# Mutating a minibinder against 5-hydroxyisourate hydrolase

The surface covered on this target, an actinomycete 5-hydroxyisourate hydrolase, combined a stretch near the N-terminus with strands and proline-containing loops from further along the chain. It offered exposed backbone, small hydrophobic patches and a few charged side chains. The 67-residue binder met it with a helix and three strands.

Target sequence: MTDSLVDSPRLAAIAGPTTSLTTHILDLALGRPAVGVEIRLERHDPPDWSLVCTGVTGSDGRITTWSAPVGPGTYRLVADSGAYFEATSRPTFYPEITIQIRLESLPHYHVPILLSPYSYSTYLGS

Starting binder: SEQLMKELLEEAARDLRARYGDPDLPNRDVEITNYNLRQVAPGIYLWDVWFRTAKGTPGYQLYRYEQ

This is the structural model for those sequences.
Amino acid sequence: MTDSLVDSPRLAAIAGPTTSLTTHILDLALGRPAVGVEIRLERHDPPDWSLVCTGVTGSDGRITTWSAPVGPGTYRLVADSGAYFEATSRPTFYPEITIQIRLESLPHYHVPILLSPYSYSTYLGS
Amino acid sequence: SEQLMKELLEEAARDLRARYGDPDLPNRDVEITNYNLRQVAPGIYLWDVWFRTAKGTPGYQLYRYEQ
């Protein structure tokens, strides 16, 4: 019988931190939530990016849950702002918006987006 | 050391294949895309491992390693 001590597992898999990630898009030109905006969530896996999942903003302009777990890592939110403005016959400077973020040890991250046809801003919310 | 890191990477790859490998593929491959080893106490380490399945699905696994 072969001695398996050389190949014995030394790593114990344990539960990592779980993180919730939420976002909210406000249409500042109309003064209301941006409804129906498609957002891709992608993780940085150098040198490339991997699709984690896609979400769509609800009637309150929010994505509060993603269809896949979100763990630590560098991510980007890629919002289809072009299709959103096109649906209301408004021109925009932004065919899409990309926001790169770091998710570390906090249990929750909120990423609001203030969106206009020719300007946007974002910040770390709560 | 370099030899220890190689051994730990091989052990993690075996565990990830068993947990997340695609049963429809011959070798049930996963790819470790990044990792980070940090000491939390004398002789006790936490190891963050980022990976991707053969279908491109991103994953994350945390390990505890004791010397």

All structures and binding effects here were estimated by modeling, and none has been checked by experiment. Each trial mutated the working design, meaning the best one so far, and was compared with it.

## Trial 1: W50Y and Y63G

This pair was predicted to be severely damaging. Binder W50, in the second strand, had rested against target R43 and P72, while Y63, in the third, had covered target L11, A12 and A13. The variant could not be placed reliably. A smaller ring at one site and no side chain at the other probably removed too much packing, and glycine also tends to weaken strands.

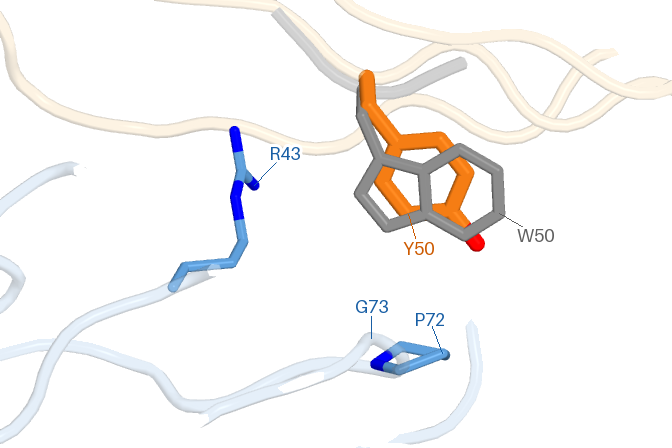
W50Y near target R43, P72 and G73, with the variant overlaid on the earlier pose (old side chain gray, new one orange, target residues blue). The close-ups each come from a single predicted structure, whose polar contacts are dashed; some don't hold up in repeat predictions, and the text doesn't count them.

## Trial 2: R19L and R64A

By the score, R19L with R64A was inferior. The binder's helical R19 had only grazed target A13, but R64 had paired its backbone with target A12 and leaned on I14. No dependable pose emerged. Alanine can make the same backbone bond, so the missing long side chain is a more plausible cost, although R19L may have contributed.

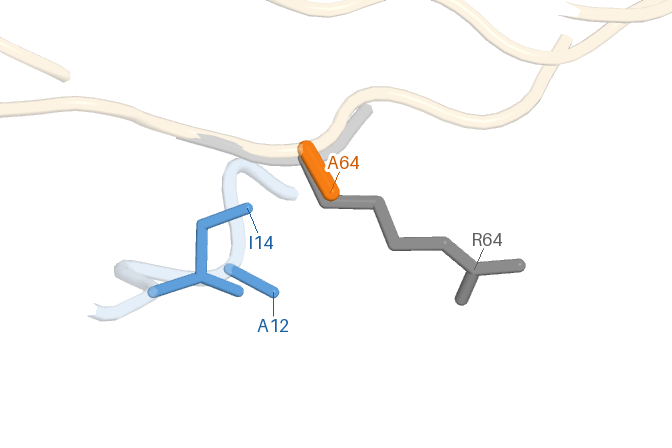
R64A beside target A12 and I14.

## Trial 3: R52Y and L62Y

The two tyrosines left the variant far inferior by the score. Binder R52 had formed a salt bridge with target D45 and a hydrogen bond with S50. Binder L62 had paired with the backbone of target I14 and packed against I14 and G16. With the new pose uncertain, crowding by a ring so close to the target backbone was only one possible explanation.

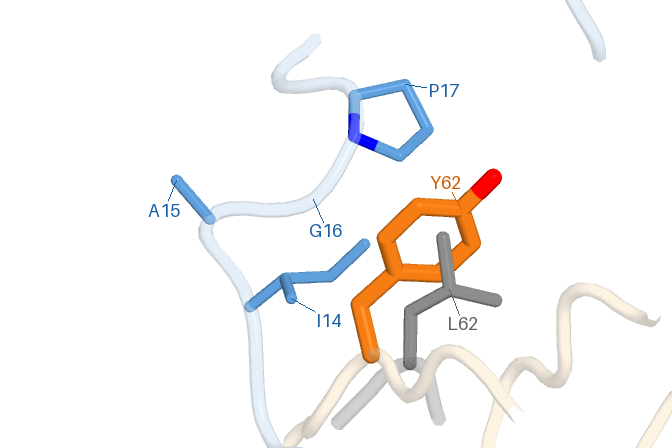
L62Y alongside target I14, A15, G16 and P17.

## Trial 4: L8A and F51Y

Heavy damage was predicted for this combination, which had no trustworthy pose. L8, on the binder's helix, had touched target L11, and alanine would offer less hydrophobic cover. Binder F51 had bonded to target R43 through its backbone, so any harm from the added hydroxyl may have arisen within the binder itself.

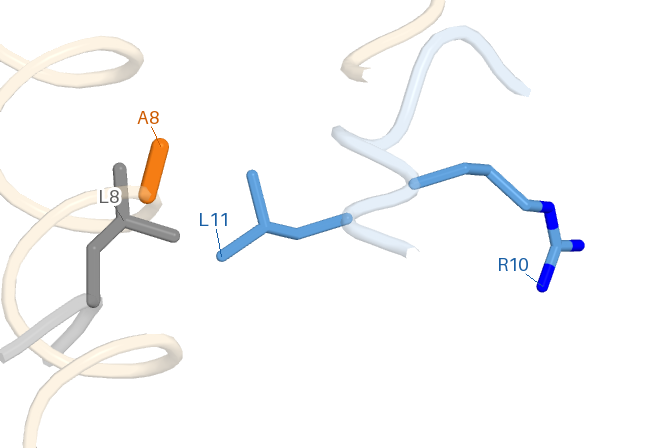
L8A near target R10 and L11.

## Trial 5: E11K and P58V

This variant came out much inferior by the score. Binder E11 had made a salt bridge to target R10 and a hydrogen bond to the backbone of L11, packing against both. Binder P58 had sat on target S50 and V52. The model did not settle on a binding arrangement. Lysine could repel the arginine, while losing proline could loosen the start of the third strand.

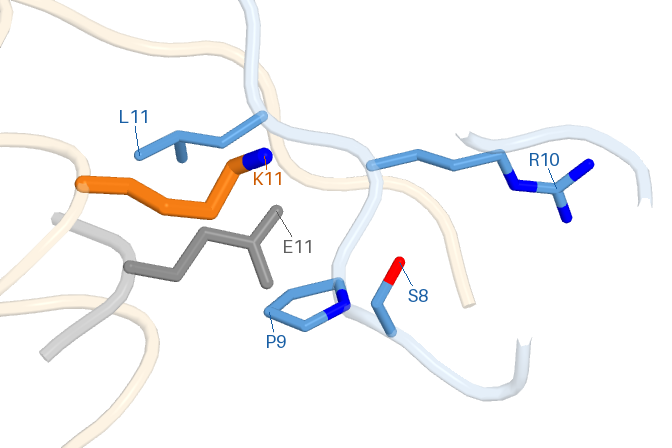
E11K facing target S8, P9, R10 and L11.

## Trial 6: D15K, P58Y and Y65F

Together these mutations were predicted to be damaging, and their pose was unresolved. Binder D15 had been at the fringe of target A13, P58 against target S50 and V52, and Y65 against target R10 and L11. A charge reversal, a bulky replacement for proline and a lost hydroxyl arrived together, so the cause could not be assigned.

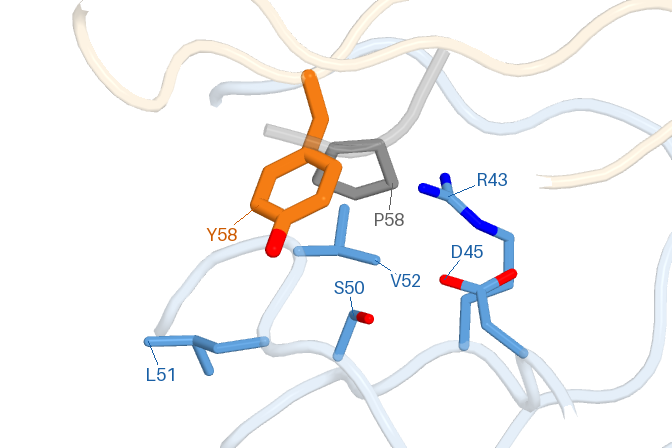
P58Y near target R43, D45, S50, L51 and V52.

## Trial 7: W47F and Y65W

This exchange of aromatics was predicted to be advantageous and became the working design. Binder F47 still packed against target L11, as the tryptophan had. W65 also touched L11, but gave up the tyrosine's contact with target R10. Shrinking one ring and enlarging the other may have improved the fit around the leucine, though the contacts showed no obvious gain.

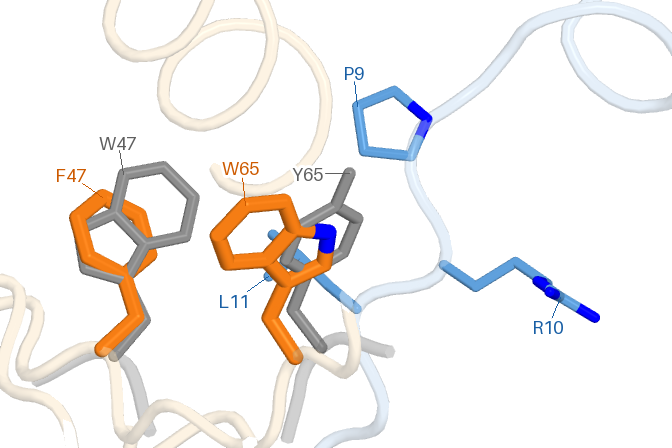
Y65W and W47F around target P9, R10 and L11.

## Trial 8: F47Y and Y60M

The score put this pair down as greatly inferior. Binder F47 had helped cover target L11, and Y60 had lain against target P72. No convincing complex formed in the model. Aromatic faces stack well on proline, which methionine would imitate poorly, and the new hydroxyl at position 47 may also have been unwelcome beside a leucine.

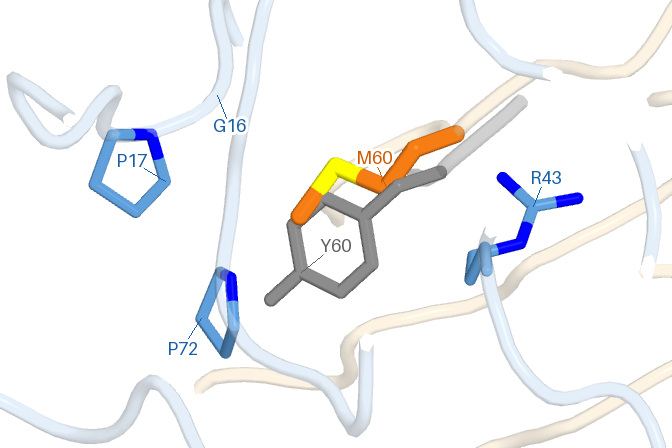
Y60M near target G16, P17, R43 and P72.

## Trial 9: F51I and Y60L

Replacing both rings with aliphatic side chains was predicted to be highly damaging. The binder's F51 backbone had bonded to target R43, and Y60 had covered target P72. The variant's placement was unreliable. The result again suggested that hydrophobicity alone was insufficient at position 60, but F51I could equally have disturbed the binder's fold.

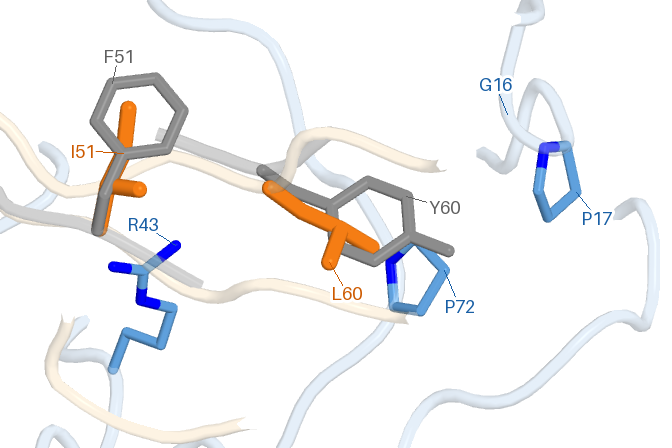
Y60L and F51I near target G16, P17, R43 and P72, with the variant overlaid on the earlier pose.

## Trial 10: F47W and Y63D

F47W with Y63D was inferior by a wide margin in the score and yielded no credible pose. Both binder positions had packed on target L11, with Y63 extending over A12 and A13. Tryptophan had served at position 47 in the starting design, so suspicion fell mainly on aspartate, a short, charged group facing a nonpolar patch.

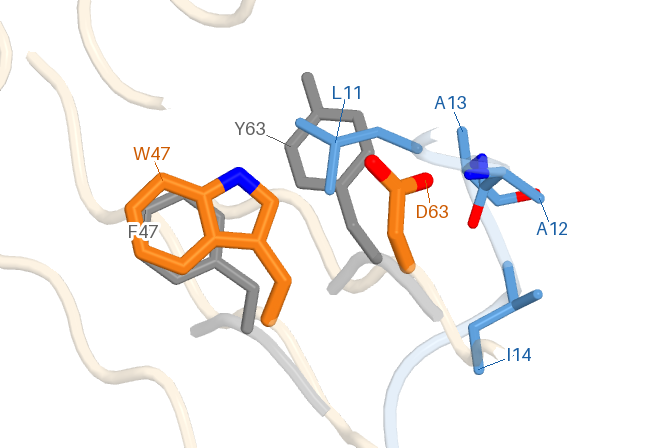
Y63D and F47W near target L11, A12, A13 and I14, with the variant overlaid on the earlier pose.

## Trial 11: Y45W and R52F

These mutations were superior by the score, and both were carried forward. Binder position 45 had no consistent target contact before or after. F52 traded the arginine's salt bridge to target D45 and hydrogen bond to S50 for packing against S50, while binder W50 stopped packing on target P72. The salt bridge was therefore dispensable in this model. The gain might have come from the phenyl ring or from W45 stabilizing the binder.

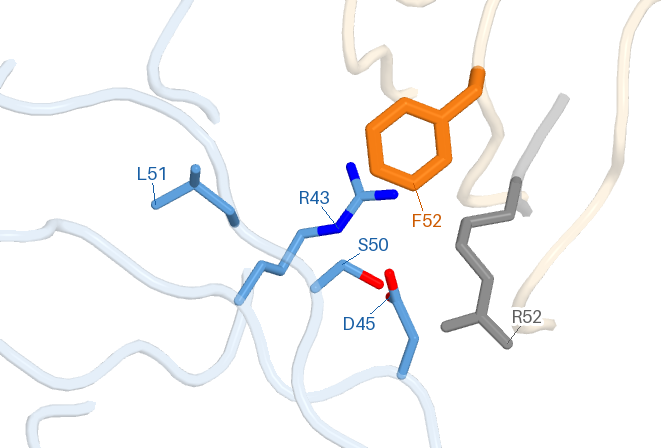
R52F beside target R43, D45, S50 and L51.

## Trial 12: E7V and Y63M

The pair was predicted to be tolerated, with essentially no change, and was not adopted. Binder position 7 went from brushing target P9 to brushing L5. M63 covered target L11, A12 and A13 just as tyrosine had, suggesting that a long nonpolar chain could stand in for the ring. Elsewhere, binder Q61 gained packing on target A13, while E11 lost its packing on target R10 and L11 and its hydrogen bond to L11.

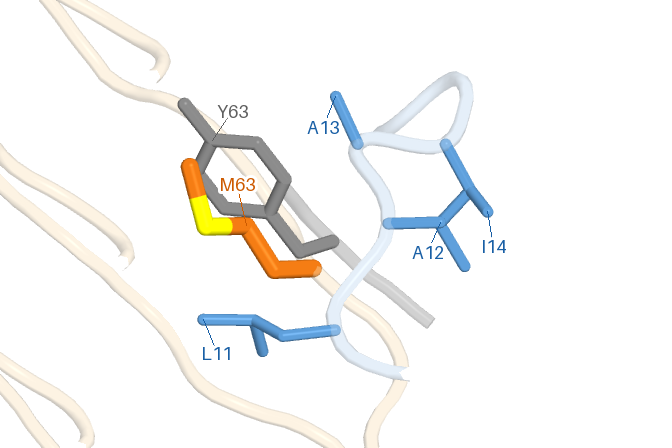
Y63M over target L11, A12, A13 and I14.

## Trial 13: Q3E and T33S

Modeling predicted this combination to be damaging. Binder position 3 made no lasting target contact in either form. In the first strand, T33 had hydrogen-bonded to target R43 and D45, whereas S33 kept the bond and packing with D45 but lost R43. Threonine's methyl group may have helped orient the hydroxyl, though an indirect effect of Q3E remained possible.

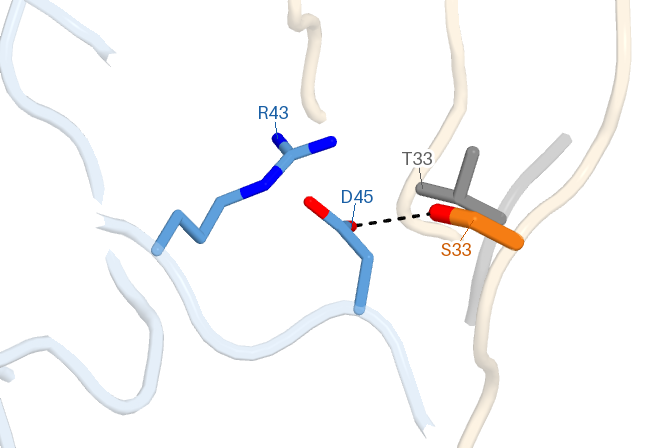
T33S beside target R43 and D45.

## Trial 14: Q3E, N34S and W65F

The triple mutant was inferior by the score. Binder E3 again stayed clear of the target. N34 had packed on target P46, which serine hardly reached, and F65 kept the contact with target L11 but lost the one W65 had with P9. Both smaller side chains covered less surface, a plausible cost, although Q3E was shared with the previous trial.

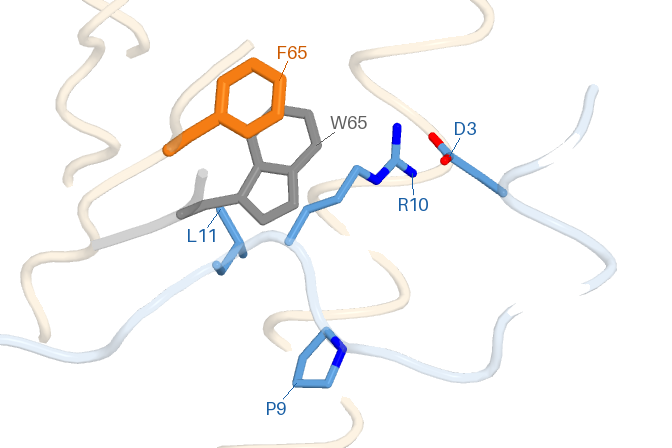
W65F near target D3, P9, R10 and L11.

## Trial 15: Q3A, L8I and Q67E

These changes were predicted to be tolerated, leaving the working design in place. Binder A3 made no regular contact, I8 retained target L11 but lost P9, and E67 came just within reach of target R10. Binder E66 gained a backbone bond to target R10. Meanwhile, binder E11 lost its packing on R10 and its hydrogen bond to L11, and F47 slipped off L11. The gains and losses may have canceled.

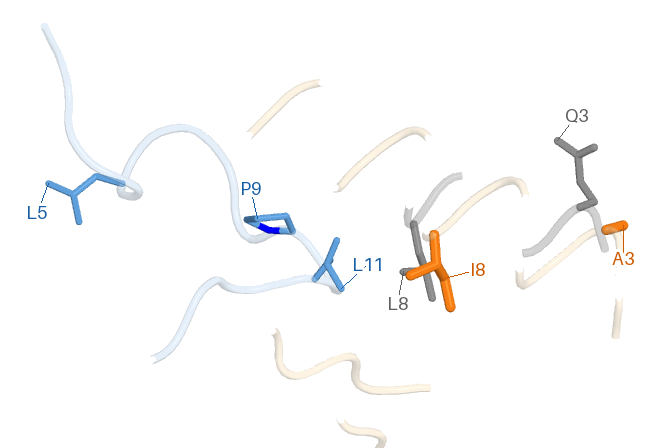
L8I and Q3A near target L5, P9 and L11.

## Trial 16: I44E, Y63F and W65Y

This set was predicted to be advantageous and became the working design. Binder position 44 had no stable contact either way. F63 preserved the packing on target L11, A12 and A13 without a hydroxyl. The restored Y65 touched target R10 and L11 in place of P9 and L11, and binder E66 gained a backbone bond with R10. Longer strand pairing and a less polar ring could both have helped, but no mutation was isolated.

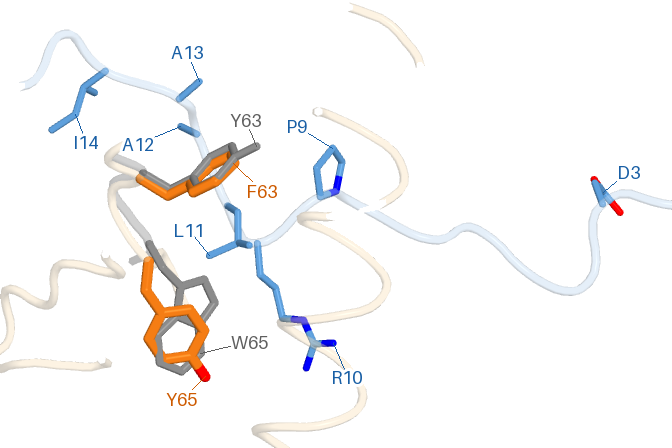
Y63F and W65Y along target D3 and P9 through I14.

## Trial 17: Y60K and L62M

The prediction for this pair was strongly damaging, with no well-defined pose. Binder Y60 had covered target P72, and L62 had fitted against target I14 and G16 while pairing with the I14 backbone. Lysine was another replacement lacking a flat face for the proline, and methionine may have filled leucine's place less snugly.

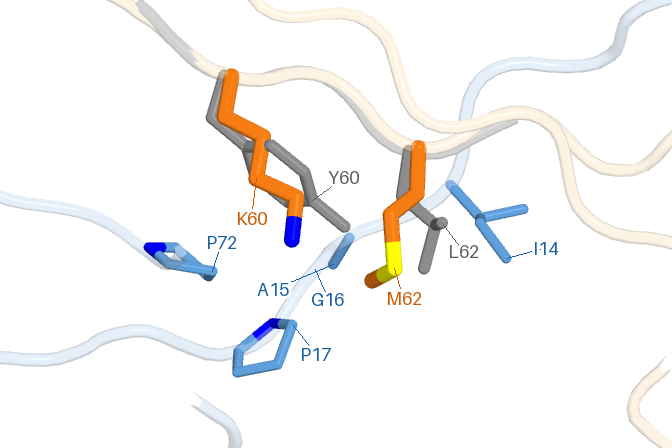
L62M and Y60K near target I14 through P17 and P72, with the variant overlaid on the earlier pose.

## Trial 18: E7Y and F63I

By the score, this variant was far inferior. In the working design, binder E7 had formed a salt bridge with target R10, and F63 had spanned target L11 through A13. The new binding geometry was unclear. Since a variant with V7 and M63 had been tolerated earlier, the problem may have been shape: tyrosine is bulky, and isoleucine is shorter than methionine and branches near the backbone.

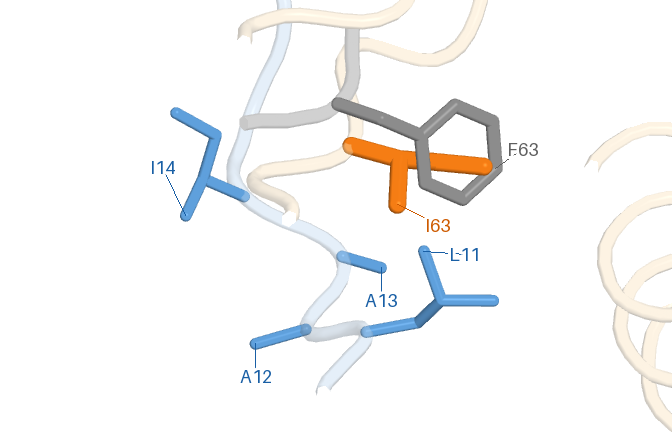
F63I over target L11, A12, A13 and I14.

## Trial 19: F52L and L62D

Combining these mutations was predicted to be very damaging. Binder F52 had packed on target S50, whereas leucine only skimmed R43, D45 and S50. D62 kept the backbone bond and packing with target I14 but lost G16, and it put a charge beside a hydrophobic residue. Binder P58 gained contact with target V52, but the binder's E11 salt bridge to R10, T33 bond to R43 and T57 packing on P69 disappeared. Poorer local fit may have shifted the wider interface.

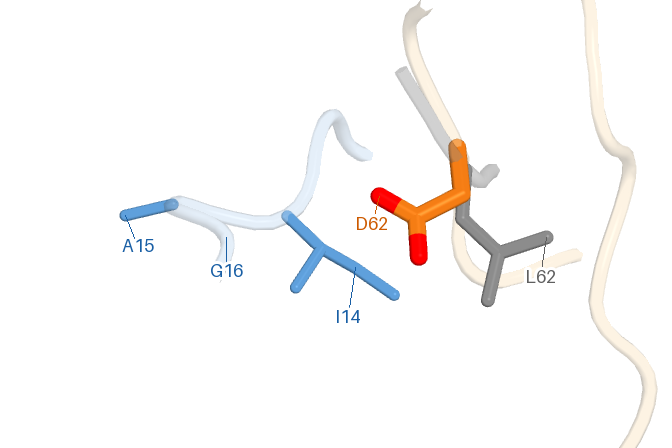
L62D beside target I14, A15 and G16.

## The resulting design

The best design came from trial 16. It was far superior to the start by the score and had a confidently modeled interface. It carried I44E, Y45W, W47F, R52F and Y63F, with position 65 back at tyrosine.

Final binder: SEQLMKELLEEAARDLRARYGDPDLPNRDVEITNYNLRQVAPGEWLFDVWFFTAKGTPGYQLFRYEQ

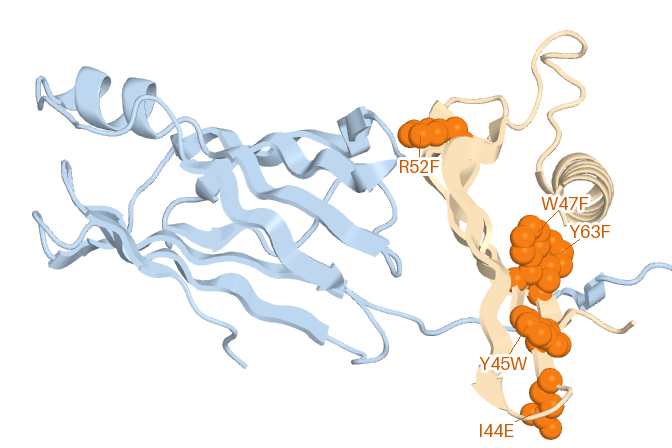
The whole final complex, with the target pale blue, the binder pale orange and the side chains that differ from the start as orange spheres.

## What this target wants from a binder

The predictions favored a strand running along the target's N-terminal stretch, with binder L62, R64 and E66 pairing with the backbone of target I14, A12 and R10. Target L11 was the hydrophobic center, surrounded by binder L8, F47, F63 and Y65. Position 63 suited an aromatic ring or methionine, and position 65 suited tyrosine or tryptophan. Binder E7 and E11 complemented the charge of target R10, although E7 appeared replaceable.

On the neighboring surface, the models favored binder Y60 against target P72, W50 against R43 and G73, and F52 against S50. Binder T33 bonded to target R43 and D45, with the backbones of F51 and G59 also holding R43. Binder N34 covered target P46, while T57 and P58 met target P69.

The predictions argued against glycine, aspartate or isoleucine at binder position 63, lysine at 11, shrinking L8, T33, N34 or R64, and the tested replacements for F51, P58, Y60 and L62. Every mutation came with at least one other, so these preferences remain inferences from combinations.